Engineer: A leucine on a strand of the target lies between two helices of our 84-residue minibinder. The target is endoribonuclease YbeY from the Parcubacteria group, possibly just one domain of it.

Target sequence: MHFNPKFKKIKNKVLGKKYELDLILADSKLMRKLNKEYRGKNKDSNVLSFSLSPSVGQIFLNPNFIKKEAPKYGRDYKTHFSALYIHAILHLKGYNHGREMEKREKILWRGI

Starting binder: MSRRQRRARRRVLRGLEEILRRLESGESPEEVIEALRRLKERASRKRAEAIANMIKKVLAPDPGERREAAGRYLRLYIIIVAAQ

Computed backbone of the complex, before any changes:
Amino acid sequence: MHFNPKFKKIKNKVLGKKYELDLILADSKLMRKLNKEYRGKNKDSNVLSFSLSPSVGQIFLNPNFIKKEAPKYGRDYKTHFSALYIHAILHLKGYNHGREMEKREKILWRGI
Amino acid sequence: MSRRQRRARRRVLRGLEEILRRLESGESPEEVIEALRRLKERASRKRAEAIANMIKKVLAPDPGERREAAGRYLRLYIIIVAAQ
Repeated sequence: MHFNPKFKKIKNKVLGKKYELDLILADSKLMRKLNKEYRGKNKDSNVLSFSLSPSVGQIFLNPNFIKKEAPKYGRDYKTHFSALYIHAILHLKGYNHGREMEKREKILWRGI
Repeated sequence: MSRRQRRARRRVLRGLEEILRRLESGESPEEVIEALRRLKERASRKRAEAIANMIKKVLAPDPGERREAAGRYLRLYIIIVAAQ
């Protein structure tokens, strides 16, 4: 399991101490089911996040997918997993893809 | 997770599954939403907040689209709760 102690610090910094985050490891079958119901697409993914309420969310990470794709980003498994976690946390906070999100990813990355 | 927490999760999961069956058997979206409100009252804070958010998402589209929305969010949340 890749539960870096800094993951909790990142969650608390970005989402707050009282935010309830579930981090769930999912296989490709589960990721496809989630994508089908959420996006209408029968597609695998590396990460999915769901804001269930203003104070509750879930992140699903697919370790096998992440391990296979990590070399494409010039990363080992652990590094790529951490990058996707940070990405998902920022999505739960409400950031969208773009330069602002990338800047915040870099700041949080330095804290790892 | 404690045995008590696992029982609470299973209770909510069975409740969501029953409500989905009621929708699929022809109950109105309004009846399904009321059933969701009752389930929310029995759920823990975390799951109650999630059910409240689901109700908002079902109500967001125009009334004629609510049956489809209810089905989609019930199926999604069943997966989400089962994975907890």

Analyst: That is Leu52, which the binder's third and fourth helices both touch. All the structures and binding changes here come from computation, not from lab measurement.

Engineer: Binder Asn53 rests on that leucine and hydrogen-bonds to its backbone. Would N53D change binding?

Analyst: Yes, it is predicted to bind more strongly, and becomes the running best. Asp53 still touches target Leu52 but loses the hydrogen bond. Nearby, binder Arg45 gains a bond to target Ser55 as binder Glu49 loses one. These exchanges don't clearly explain the gain.

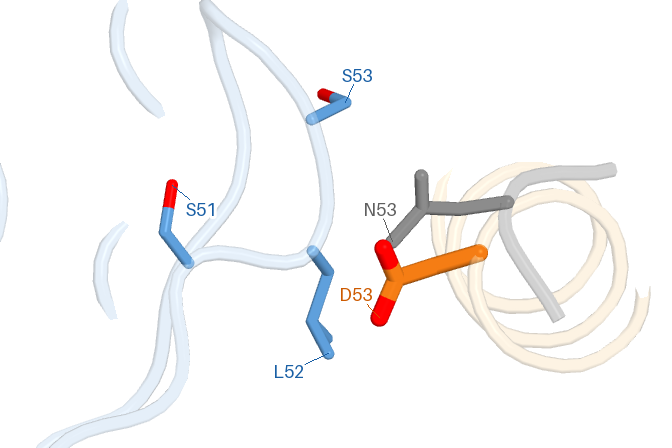
N53D beside target Ser51, Leu52 and Ser53, with the old side chain gray, the new one orange and target residues blue. The close-ups each come from a single predicted structure, whose polar contacts are dashed; some don't hold up in repeat predictions, and the text doesn't count them.

Engineer: Binder Ile80 lies against target Phe50 and Leu52, and its backbone bonds to Gln58. Would I80H give a firmer hold?

Analyst: No, the predicted hold is less firm. The binder shifts, and histidine leaves target Phe50 to hydrogen-bond with Glu20 and Asp22. The new polar contacts apparently don't replace a hydrophobic side chain on that patch.

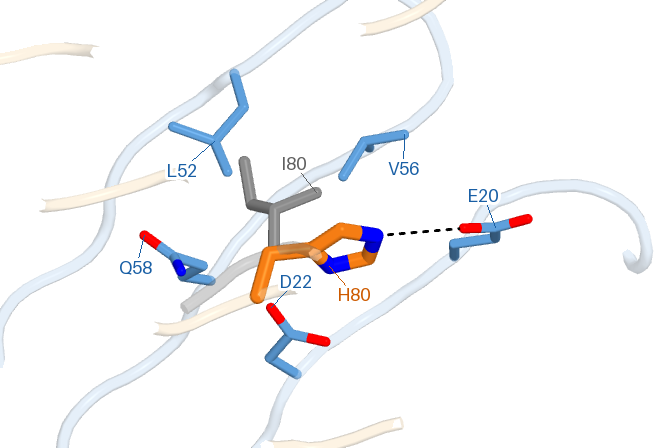
I80H with target Glu20, Asp22, Leu52, Val56 and Gln58, the old binder laid onto the new pose.

Engineer: Binder Leu76 sits against target Glu37, Tyr38 and Phe50. Should L76Q go forward?

Analyst: No, it seems to undermine predicted binding badly. No reliable bound arrangement emerges. A polar amide is probably a poor partner for those aromatic rings.

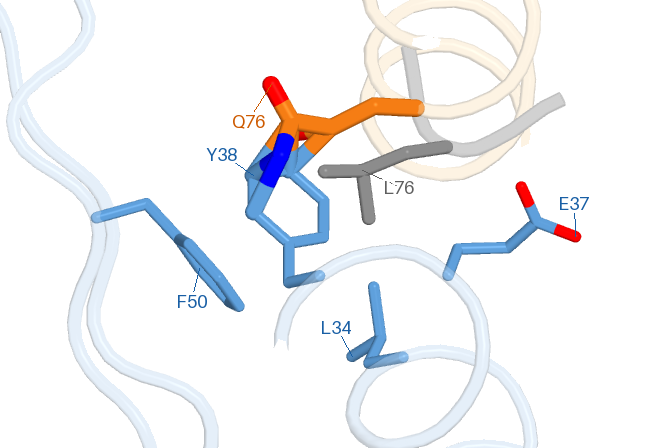
L76Q near target Leu34, Glu37, Tyr38 and Phe50.

Engineer: Binder Lys46 forms a salt bridge with target Asp22 and touches Val56. Would K46R be expected to raise or lower binding?

Analyst: Lower it, most likely. Arginine pairs with both Glu20 and Asp22 on the target but leaves Val56, and binder Ile80 loses its backbone bond to target Gln58. Fit may matter here as well as charge.

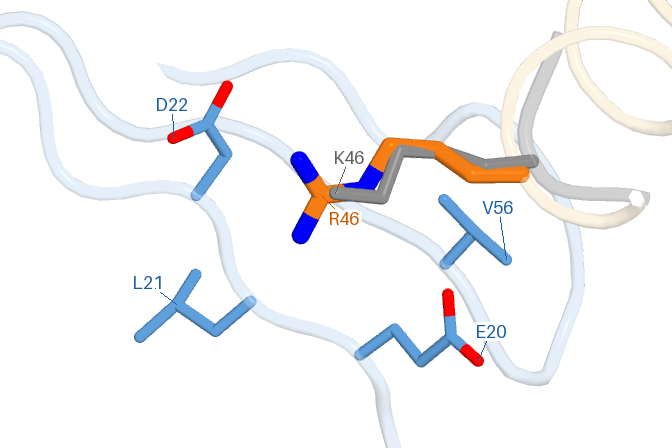
K46R near target Glu20, Leu21, Asp22 and Val56.

Engineer: Binder Tyr77 leans on target Leu52. Would Y77G make a difference?

Analyst: Yes, modelled binding is weaker. Glycine makes no lasting contact with the target. Removing the ring probably uncovers part of the leucine, and glycine also tends to loosen helices.

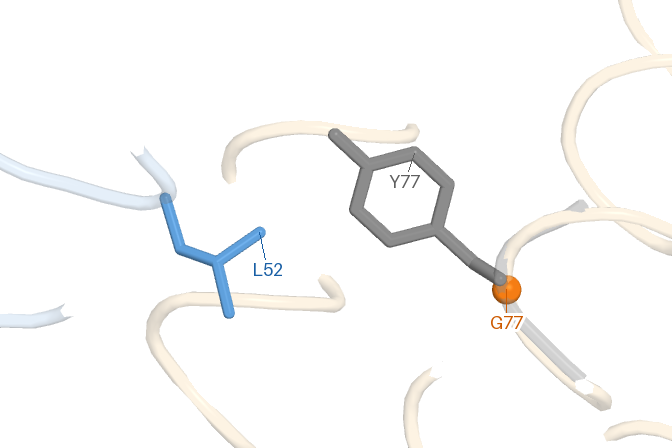
Y77G beside target Leu52.

Engineer: Binder Glu49 now touches target Ser53 and Val56. With E49D, would the binder hold on more firmly?

Analyst: Yes, more firmly in the prediction, so it joins N53D in the running best. Aspartate keeps those contacts and adds a hydrogen bond to target Ser53. The shorter side chain may place its carboxylate better for the serine.

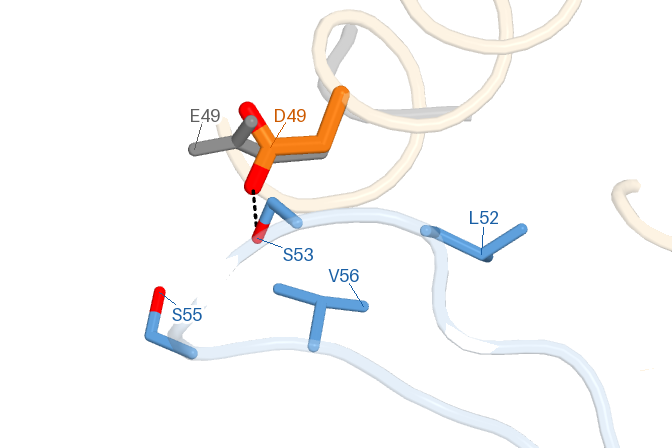
E49D near target Leu52, Ser53, Ser55 and Val56.

Engineer: Binder Ala50 only grazes target Leu52. Does A50V belong in the next round?

Analyst: Yes, it seems to boost predicted binding greatly, and the running best is now N53D+E49D+A50V. Valine settles against target Leu52 and Val56, plausibly filling a hydrophobic gap that alanine leaves open. Around it, binder Asp49 now bonds to target Ser55, and binder Asp53 moves from target Leu52 to Ser53.

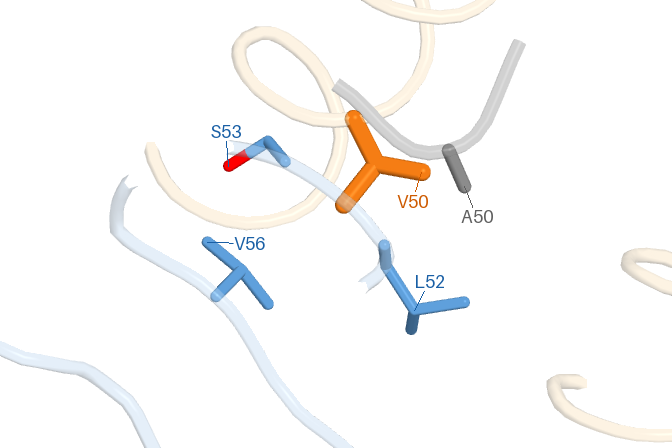
A50V near target Leu52, Ser53 and Val56.

Engineer: In that design, binder Ile80 contacts target Phe50, Leu52, Gln58 and Phe60. Which way would I80S move binding?

Analyst: Sharply down, by the prediction. Serine hydrogen-bonds to target Asp22 and Gln58, but the binder changes position and its Lys46 loses the salt bridge. As with histidine, polar bonds seem a poor trade for hydrophobic packing.

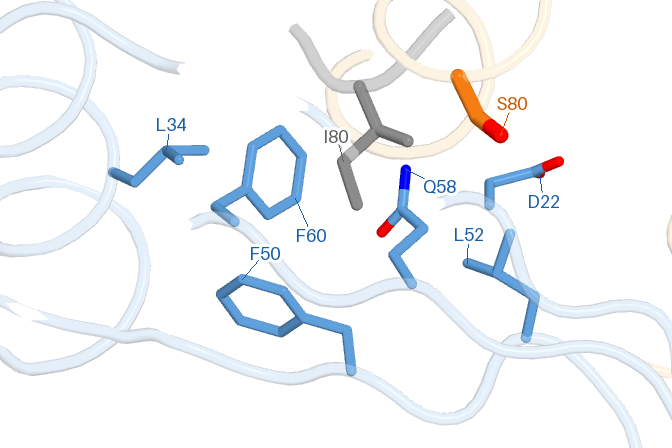
I80S near target Asp22, Leu34, Phe50, Leu52, Gln58 and Phe60.

Engineer: Binder Ala83 rests on target Phe60. Would A83R leave binding any different?

Analyst: Yes, it is computed to be much weaker. Arginine reaches target Ile24 and Leu30 instead, while binder Ile79 loses touch with target Lys33 and Glu37. A long, charged side chain in these hydrophobic surroundings may disturb how the helix sits.

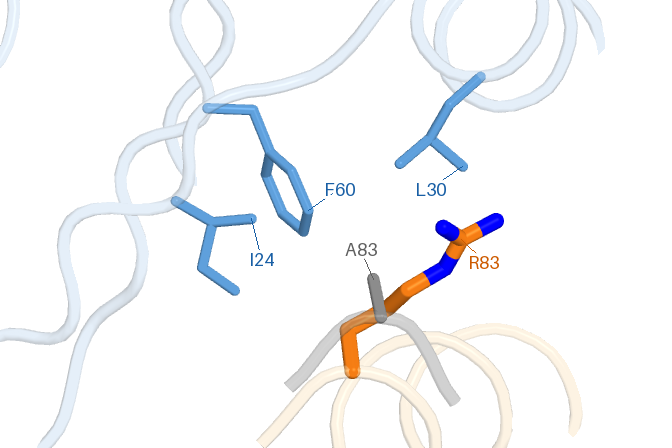
A83R near target Ile24, Leu30 and Phe60.

Engineer: Binder Val50 nestles against target Leu52 and Val56. Would V50M tighten the hold?

Analyst: No, the modelled hold is far looser. Methionine hardly reaches Leu52, and binder Asp49 loses its bond to target Ser55. The space seems to suit a compact, branched side chain better than a long, flexible one.

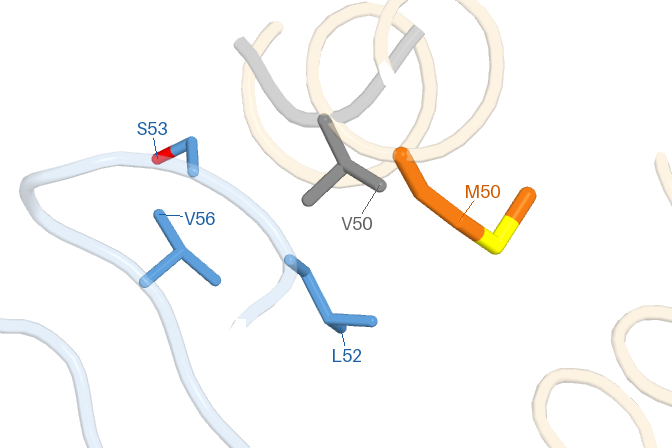
V50M near target Leu52, Ser53 and Val56.

Engineer: Binder Leu76 currently touches target Tyr38 and Phe50. Should we keep L76Y?

Analyst: No, predicted binding suffers greatly, and the binder has no dependable placement. Tyrosine may be too bulky for this spot, and it also brings a polar hydroxyl.

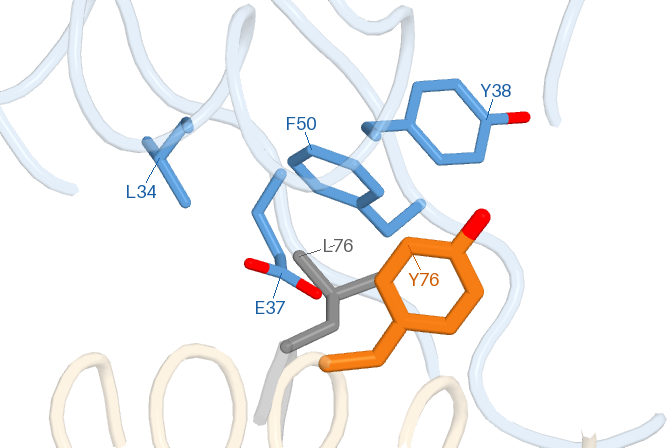
L76Y near target Leu34, Glu37, Tyr38 and Phe50, with the variant laid onto the earlier pose.

Engineer: Back to binder Val50, against target Leu52 and Val56. Would V50N raise or lower the expected binding?

Analyst: Lower it a great deal, most likely. The prediction settles on no convincing complex. Asparagine is close to valine in size, so its polarity is the likely problem. Taken with alanine and methionine, it suggests that both shape and hydrophobicity count.

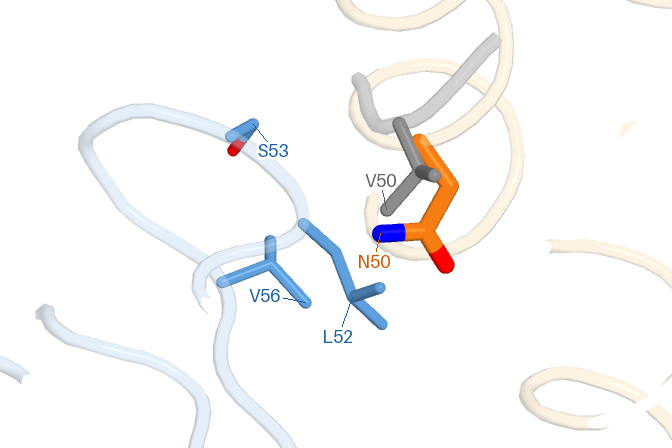
V50N near target Leu52, Ser53 and Val56, with the variant laid onto the earlier pose.

Engineer: Would L76F, replacing the binder leucine next to target Tyr38 and Phe50, alter binding?

Analyst: Yes, predicted binding is much weaker. Phenylalanine touches the same rings, but binder Ile80 loses target Phe50 and Gln58, and binder Gln84 loses target Ile24. The larger side chain may displace the rest of the helix. With glutamine and tyrosine, that points to a site that needs a nonpolar residue of about leucine's size.

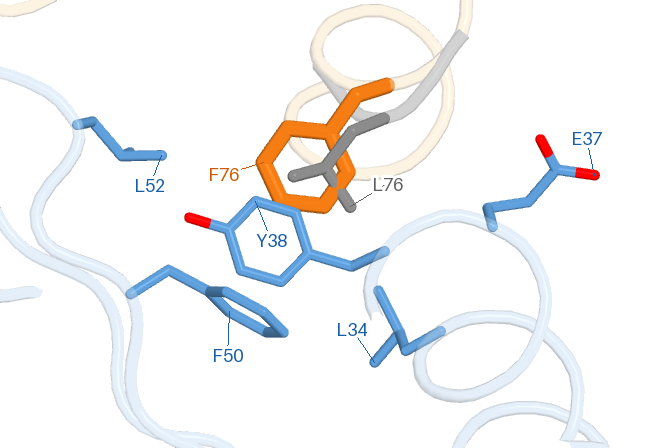
L76F near target Leu34, Glu37, Tyr38, Phe50 and Leu52.

Engineer: Binder Lys57 just brushes target Ser51 and Leu52. Would K57Y grip more firmly?

Analyst: No, far less firmly as modelled, with no trustworthy binding position. The lysine's faint contacts don't explain so large a loss.

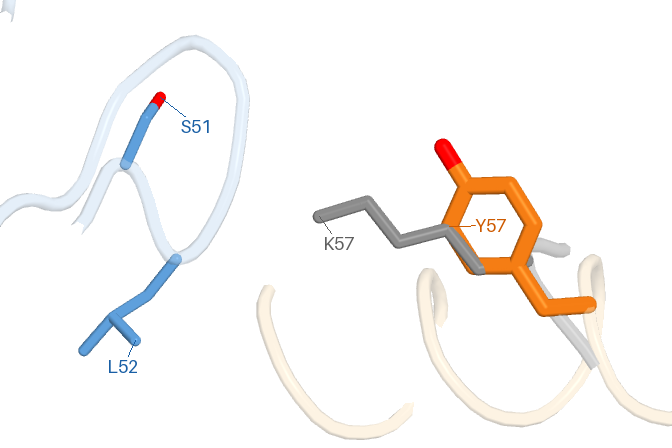
K57Y near target Ser51 and Leu52, with the variant laid onto the earlier pose.

Engineer: Binder Lys46 now touches target Glu20 and Val56 and pairs with Asp22. Should K46Q be carried forward?

Analyst: No, it seems to cut predicted binding steeply. Glutamine keeps only the Glu20 contact, and binder Gln84 also loses its hydrogen bond to target Asp22. This acidic patch probably needs a positive charge, and the arginine result suggests that lysine's shape matters too.

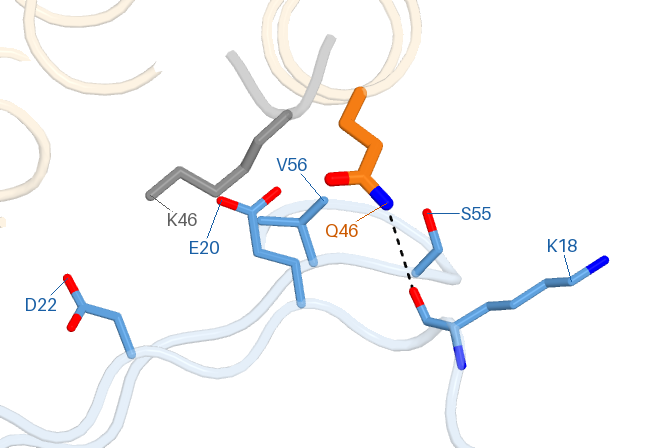
K46Q near target Lys18, Glu20, Asp22, Ser55 and Val56.

Engineer: Binder Arg75 lies against target Glu37 and forms a salt bridge with it. What is expected of R75Y?

Analyst: Much lower binding, most likely. No well-defined complex is predicted. Tyrosine cannot form the salt bridge, which may help secure the binder against this target helix.

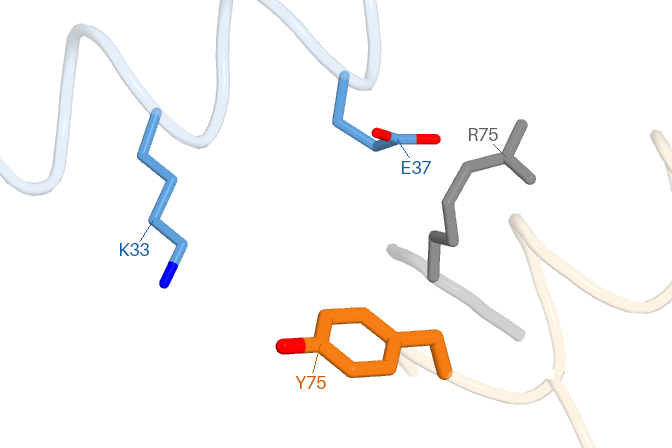
R75Y near target Lys33 and Glu37, with the variant laid onto the earlier pose.

Engineer: Binder Tyr77 still rests on target Leu52. Would Y77F bind any differently?

Analyst: Yes, far more weakly in the prediction. The ring still touches Leu52, yet binder Asp49, Ile80 and Gln84 lose their contacts with target Ser55, Phe60 and Asp22, respectively. The hydroxyl seems to matter, though the contacts don't show why.

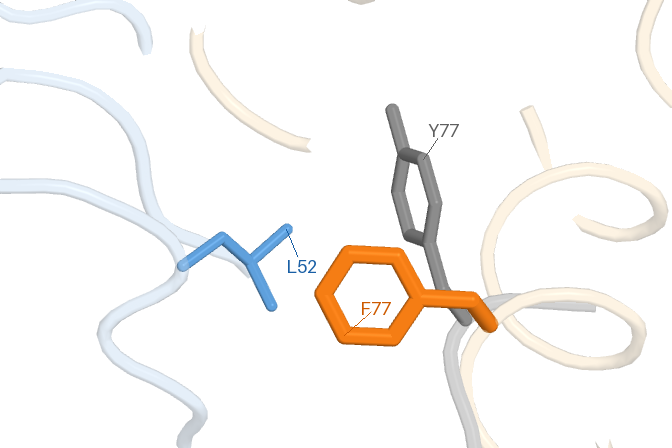
Y77F beside target Leu52.

Engineer: Would R75K, at the binder arginine that pairs with target Glu37, give a firmer hold?

Analyst: No, the computed hold is much less firm. Lysine touches Glu37 but forms no salt bridge, despite keeping the charge. As tyrosine also lacks that pairing, arginine's reach and broad charged tip probably matter.

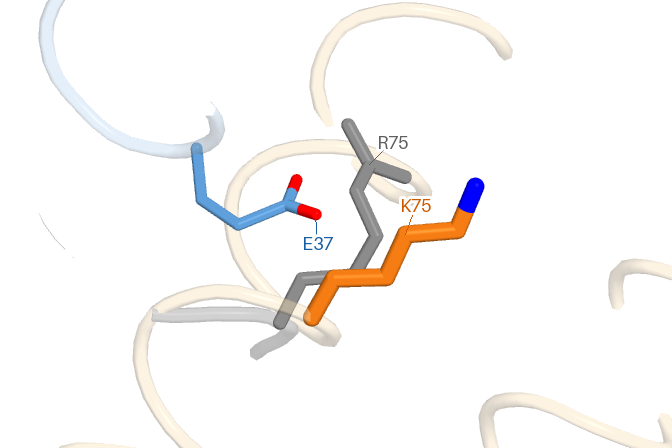
R75K beside target Glu37.

Engineer: Which design comes out best overall?

Analyst: N53D+E49D+A50V, with all its mutations in the third helix. It is predicted to bind far better than the starting design, and its modelled interface is confident.

Final binder: MSRRQRRARRRVLRGLEEILRRLESGESPEEVIEALRRLKERASRKRADVIADMIKKVLAPDPGERREAAGRYLRLYIIIVAAQ

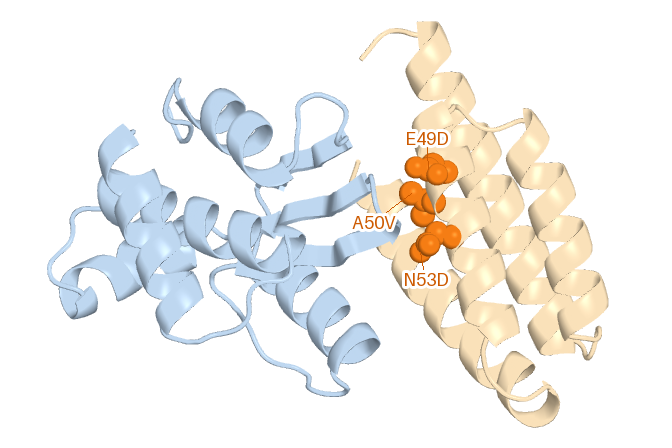
The final complex, with the target pale blue, the binder pale orange and the side chains that differ from the start as orange spheres.

Engineer: So what does this target want from a binder?

Analyst: The predictions favor closely fitted hydrophobic side chains over the target's strands. That means compact binder Val50 against target Leu52 and Val56, binder Leu76 against target Tyr38 and Phe50, and binder Ile80 across target Phe50, Leu52 and Phe60. Binder Tyr77, hydroxyl included, also covers Leu52, while small Ala83 suits the spot by target Phe60.

Around that core, they favor binder Lys46 pairing with target Asp22, binder Arg75 pairing with target Glu37, and short aspartates at binder positions 49 and 53 beside the target's serines. Binder Lys57 fares better than tyrosine, for unclear reasons.

They argue against polar residues in the hydrophobic core, even ones that gain hydrogen bonds, and against the bulkier replacements tried at binder positions 50, 76 and 83. Nor should lysine and arginine be treated as interchangeable, since each salt bridge is predicted to prefer the one it already has.